User: What surface does this minibinder cover on its target, a general stress protein with an FMN-binding split barrel domain from Paracoccaceae?

Target: MKDVSHDKSARFWDAMEDVDGGMLGLATGPLIPMTPQVRDDGKDGKIYFLTADGNSLYVAATEGPKPARFVVADRGEGIWADIEGELAVENDKALIDEFWSPFAAAWFDDGKEDPDVRLMSFTPKTAEATLTDDNPLKFFYEMAKANVTDDKPDLDGWKGKIVF

Starting binder: GKKLISRQNLKELRFSYNMLEAAFGPDGSYSDSEPGPEARDLMRRIDGLVNDPDALLSDEELTAIFKSYRSIMERAQ

Computed backbone of the complex, before any changes:
């Protein structure tokens, strides 16, 4: 039997690179919508969030790393995950440059040098995840086969726990 | 110049669309609010962009879209 955690960790990071949004919060607090960013195919094991001074999660993380949750539901990327991990401040200004975009520019009148620009990182520890097959040829084949045979399509989702 | 919309910008456009739909769509709490018609116009524009693999936009045009998004969301409160 394959080592499910290793295979699914790589699939998780591949999907997370393209996730457009999720719900981030402290382990015991409310969740707020945030756009995740991933670098180097997740090789550094972190999910990044560009934000502003005064954001409640950022303010909390200035006291030191905090237990946190990030919840995603992205049908297009085939991932549903309840991710437990640690939220921390990121002080590396070069990462702000890397993640800078027209979206960020709309929120910061002084550009990427705006003194209110802040960065957080989330380091996943475990996730309860559902991952679906995103192979378009298999999808097309299984739907065509099901129509002819009256068999159910073999489009299994994987569900389980990922340990990072 | 105008260029194809990057993967990152597509993520940001989809995020903006989803937030607008949640607030100003038919079931949204702000559907009948003052920026509602503007929000739905922006949603249509974003939908057209994310579904057109050949769409070309400048960074300035993208920033303008996101500034409109920010303005709408700030007025919905």

Advisor: The binder's first helix covers the target's acidic E17, D18 and D20 and reaches P33, Q37 and F103. Its third helix lies on a hydrophobic patch formed by target P102, F103, A106 and W107. Every structure and binding outcome here is computed rather than measured.

User: Binder K11 hydrogen-bonds to the target backbone at E17, V19 and P36 and touches D18 and D20. How does K11N alter recognition?

Advisor: Predicted recognition is essentially unchanged, so lysine stays. Asparagine bonds to target D18's backbone and still touches D20, while binder R70 gains a bond to target W107's backbone. These may offset the losses.

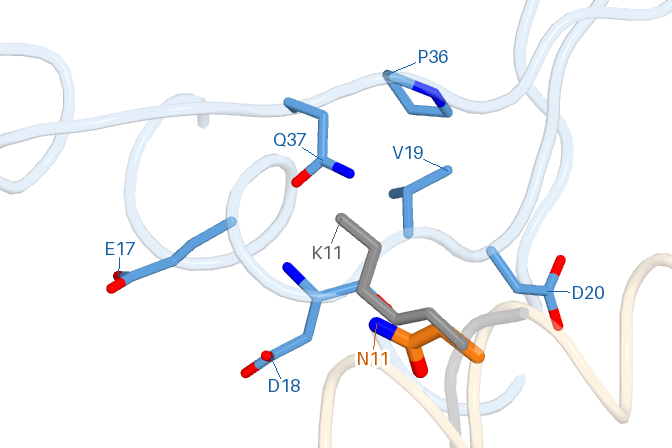
K11N, with the old side chain gray, the new one orange, and target E17, D18, V19, D20, P36 and Q37 blue. In every panel, a dashed line is a polar contact in that particular model; the description keeps to bonds found in a majority of the models.

User: Binder R14 rests against target D20. Does R14P improve binding?

Advisor: No, predicted binding is far worse. Proline only grazes D20, and binder K11 and F15 lose contact with target E17 and G21, respectively. Lacking a backbone amide hydrogen, proline probably disturbs the first helix.

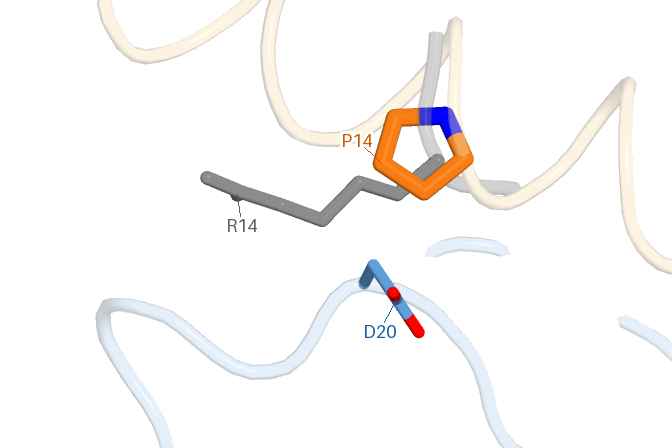
R14P beside target D20.

User: Binder S16 just brushes target F103. Does binding get worse or better with S16W?

Advisor: Far worse, the prediction suggests, with no reliable placement of the binder. The bulky ring may not fit where serine does.

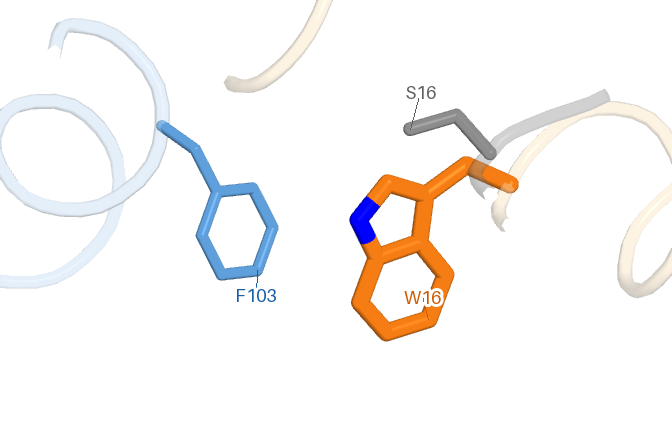
S16W beside target F103.

User: Binder F15 lies against target D20, G21, P33 and F103. With F15A, would the complex be more or less stable?

Advisor: Less stable, as modelled. Alanine retains only D20. Binder E12 loses its bond to target S101, although binder N9 gains contact with target P102. A methyl group seems too small to span the ring's site.

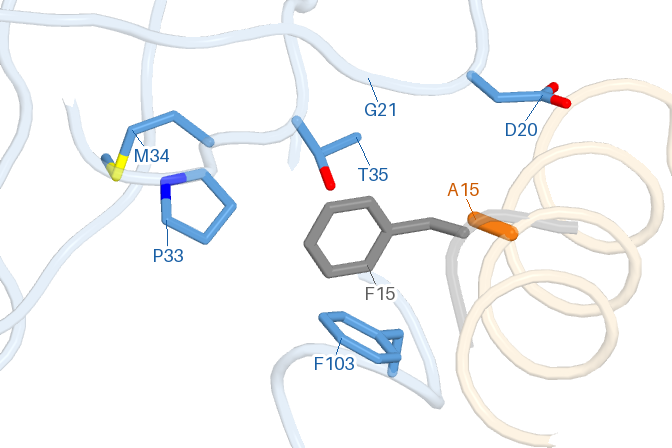
F15A among target D20, G21, P33, M34, T35 and F103.

User: In the binder's third helix, R70 hydrogen-bonds to target A106's backbone and leans on W107. How does R70V alter recognition?

Advisor: Predicted recognition worsens. Valine touches both residues, but its side chain cannot donate a hydrogen bond, which likely explains the decline.

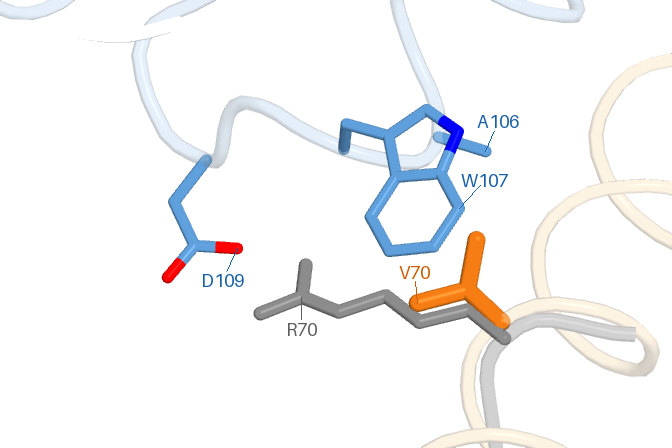
R70V near target A106, W107 and D109.

User: Binder E12 bonds to target S101, and binder E12, F15 and F66 all touch target F103. Does combining E12D, F15S and F66L improve binding?

Advisor: No, this mutant is predicted to bind far worse and has no dependable pose. Shrinking these side chains together may strip the packing around F103, though their separate effects are unknown.

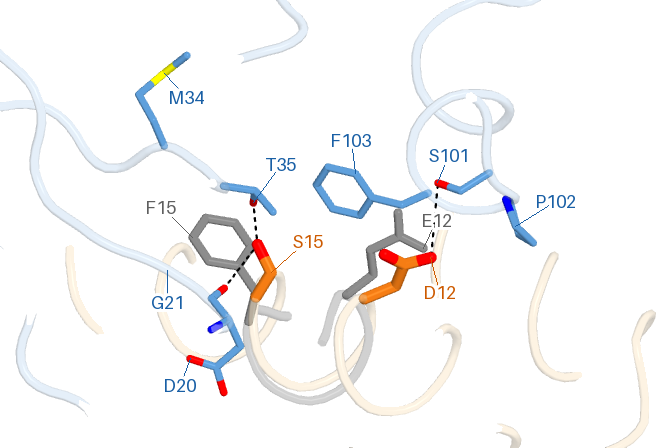
F15S and E12D near target D20, G21, S101 and F103.

User: What about F15L, replacing the binder ring that spans target D20, G21, P33 and F103? Is binding worse or better?

Advisor: Worse, by prediction. Leucine only skims target D20 and T35, and binder Y69 loses contact with target F103. Together with the alanine mutant, this suggests that the ring's size and flat shape matter beyond hydrophobicity.

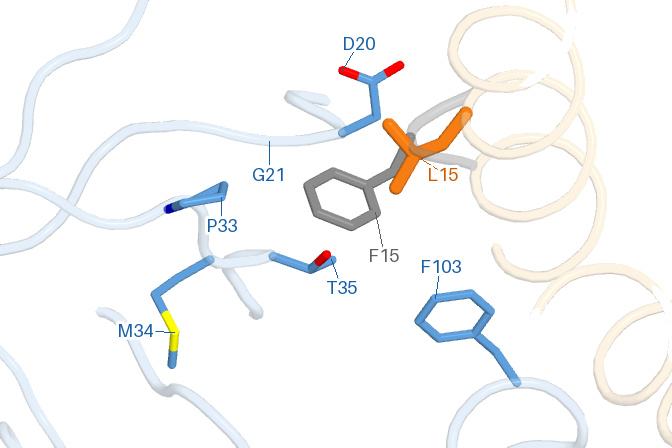
F15L among target D20, G21, P33, M34, T35 and F103.

User: Binder N18 grazes target D20, while binder F15 and R70 make the contacts already described. Would F15H, N18M and R70P together make the complex more or less stable?

Advisor: Far less stable in the prediction, so the starting design remains the running best. No trustworthy pose emerges. Proline may disrupt the third helix and histidine may pack poorly, but no single change can be blamed.

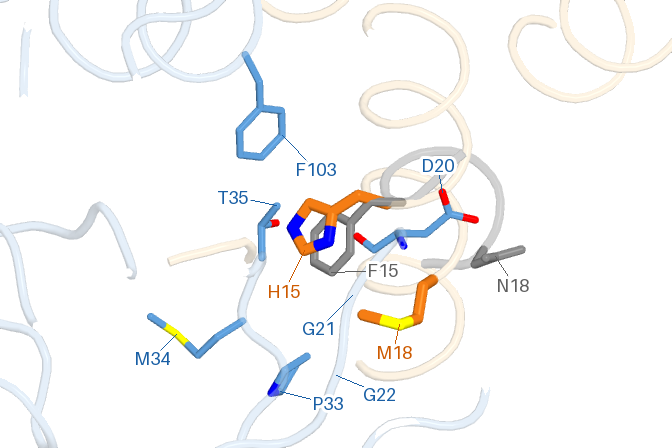
F15H and N18M near target D20, G21, P33 and F103.

User: Binder K11 bonds to the target backbone, R14 touches target D20, and binder Y17 has no lasting target contact. How do K11N, R14K and Y17R together alter recognition?

Advisor: Predicted recognition improves, and this mutant becomes the running best. Binder N11 touches target D18 and D20, binder K14 keeps the D20 contact, and binder F15 adds target M34 and T35. Closer seating of that ring may help. K11N alone is neutral, and the other changes are not isolated, so the credit is shared.

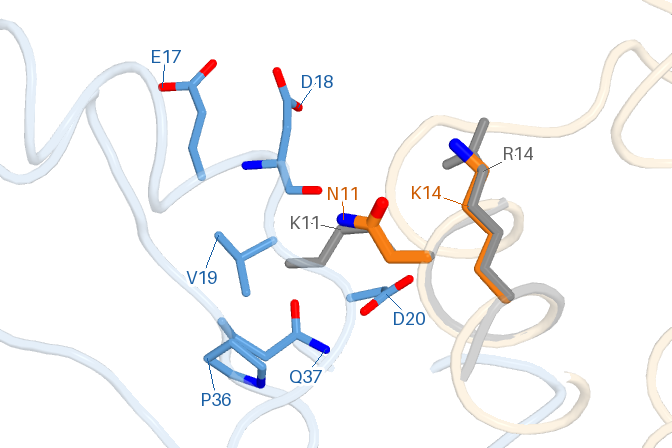
K11N and R14K near target E17, D18, V19 and D20.

User: Binder N11 and K14 now touch those aspartates, and binder T63 touches target A105. Does combining N11K, K14R and T63V improve binding?

Advisor: No, it is predicted to be roughly neutral, and the running best stands. Binder K11 bonds to the target backbone at E17 and P36, R14 still meets target D20, and V63 shifts to target P102. Binder Q8 trades its bond to target F99's backbone for one to Q37, while binder F15 loses target T35. Gains and losses may cancel.

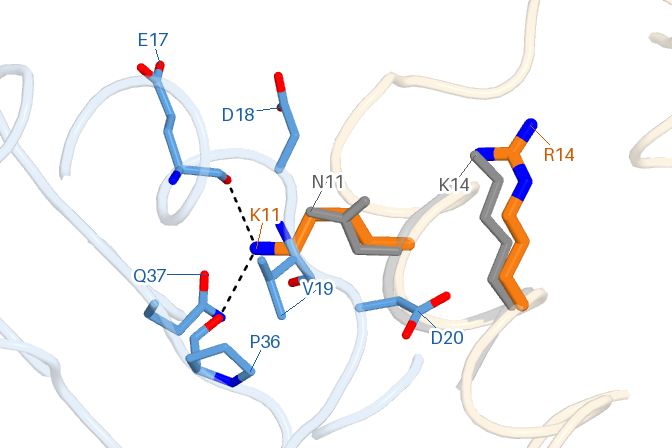
N11K and K14R near target E17, D18, D20 and P36.

User: Binder Q8 touches target Q37 and bonds to F99's backbone. Is binding worse or better with Q8I plus the same N11K and K14R?

Advisor: Worse, as computed. Binder K11 regains its backbone bonds and R14 touches target D20, but isoleucine scarcely reaches Q37. Losing glutamine's hydrogen bonding is the likeliest cause, since the previous mutant tolerates the other two changes, although Q8I is not isolated.

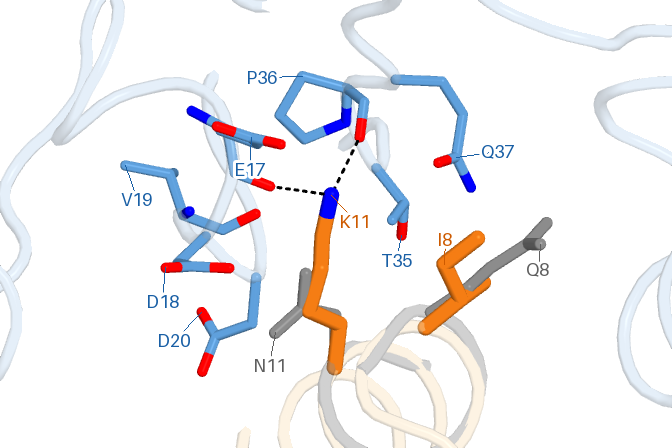
N11K and Q8I near target E17, V19, P36 and Q37.

User: Binder N11 touches target D18 and D20, binder E12 meets target S101 and F103, and binder L62 rests on target P102. Would N11Y, E12W and L62I make the complex more or less stable?

Advisor: It is expected to be far less stable, and the binder's position is uncertain. Two large neighbouring rings might crowd the interface, but there are no reliable contacts to confirm that.

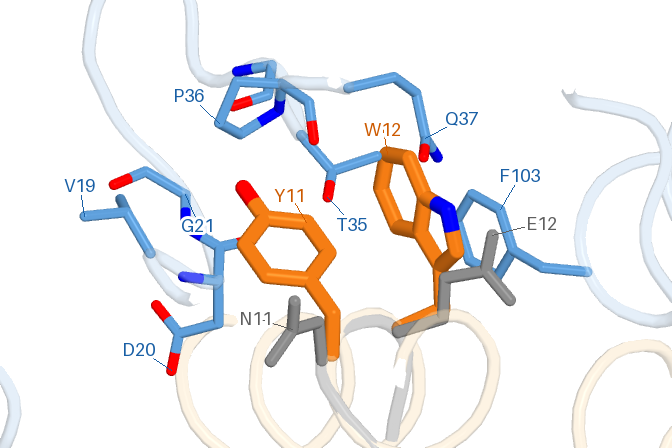
E12W and N11Y, laid onto the earlier design's pose, near target D20, T35, Q37 and F103.

User: Binder E12 hydrogen-bonds to target S101 and lies against F103. How does E12Y alone alter recognition?

Advisor: Predicted recognition improves, so E12Y joins the running best. Tyrosine nestles against target T35, Q37, S101 and F103 and hydrogen-bonds to Q37. Binder R7, Q8 and N9 gain contacts with target E17, Q37 and P102, respectively, though binder F15 loses target G21 and T35. A ring with a polar tip seems to suit this partly polar, partly aromatic surface.

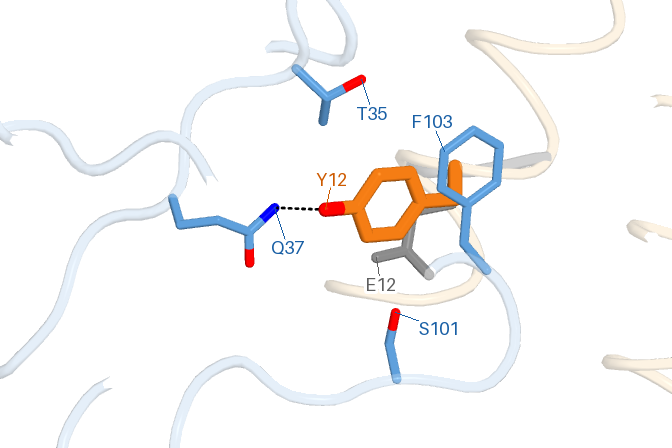
E12Y among target T35, Q37, S101 and F103.

User: Binder Y12 now fills that site, L56 sits in a binder loop without steady target contact, and T63 touches target A105. Does combining Y12H, L56V and T63I improve binding?

Advisor: Yes, predicted binding improves, and all three carry forward. Binder H12 touches target T35 and F103, binder I63 spans target P102 and A105, and V56 still has no steady contact. Binder F15 recovers target G21 and T35. The smaller histidine may let F15 settle while isoleucine covers more hydrophobic surface, but their contributions cannot be separated.

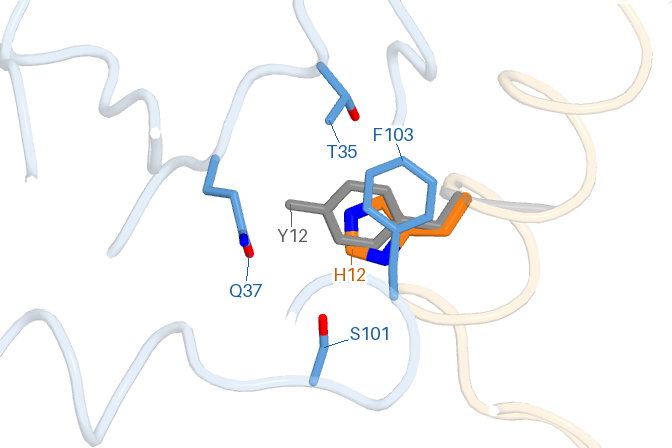
Y12H among target T35, Q37, S101 and F103.

User: Binder N11 still touches target D18 and D20. Does binding get worse or better with N11K alone?

Advisor: Most likely neither, by prediction, so asparagine stays. Lysine keeps both contacts and bonds to target P36's backbone, while binder R7 loses packing against target D18. The extra bond appears to bring little net benefit.

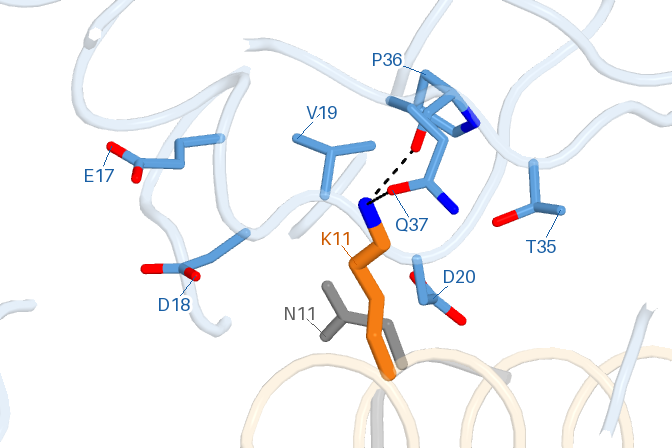
N11K near target E17, D18, D20 and P36.

User: Which design is best overall?

Advisor: The one carrying K11N, E12H, R14K, Y17R, L56V and T63I. It is predicted to bind far better than the start, with a confidently modelled interface.

Sequence: GKKLISRQNLNHLKFSRNMLEAAFGPDGSYSDSEPGPEARDLMRRIDGLVNDPDAVLSDEELIAIFKSYRSIMERAQ

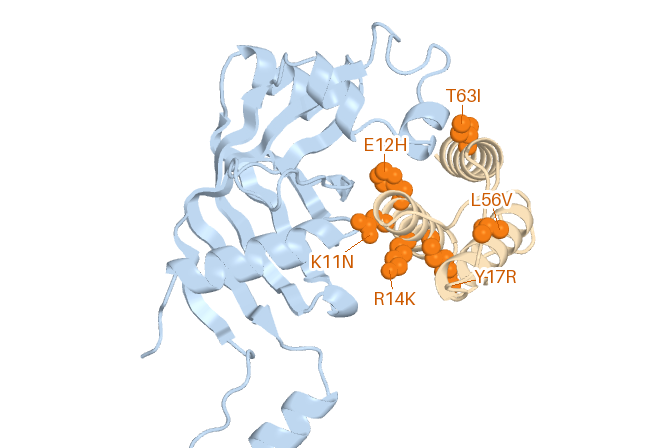
The whole final complex, with the target pale blue, the binder pale orange, and side chains that differ from the start as orange spheres.

User: What does this target want from a binder?

Advisor: On the binder's first helix, the predictions favor phenylalanine at 15, reaching from target D20 and G21 to P33 and F103. They favor a polar ring at 12, either tyrosine or, with its accompanying changes, histidine, and probably a hydrogen-bonding glutamine at 8. Position 11 accepts asparagine or lysine, and 14 lysine or arginine. Binder R7 forms salt bridges with target E17 and D18, though no mutant tests it.

On the third helix, the favored design sets hydrophobic L62, I63 and F66 against the target's P102 and F103 patch, with binder R70 bonding to target A106's backbone. The predictions argue against proline at 14, tryptophan at 16, smaller side chains at 15 and valine at 70.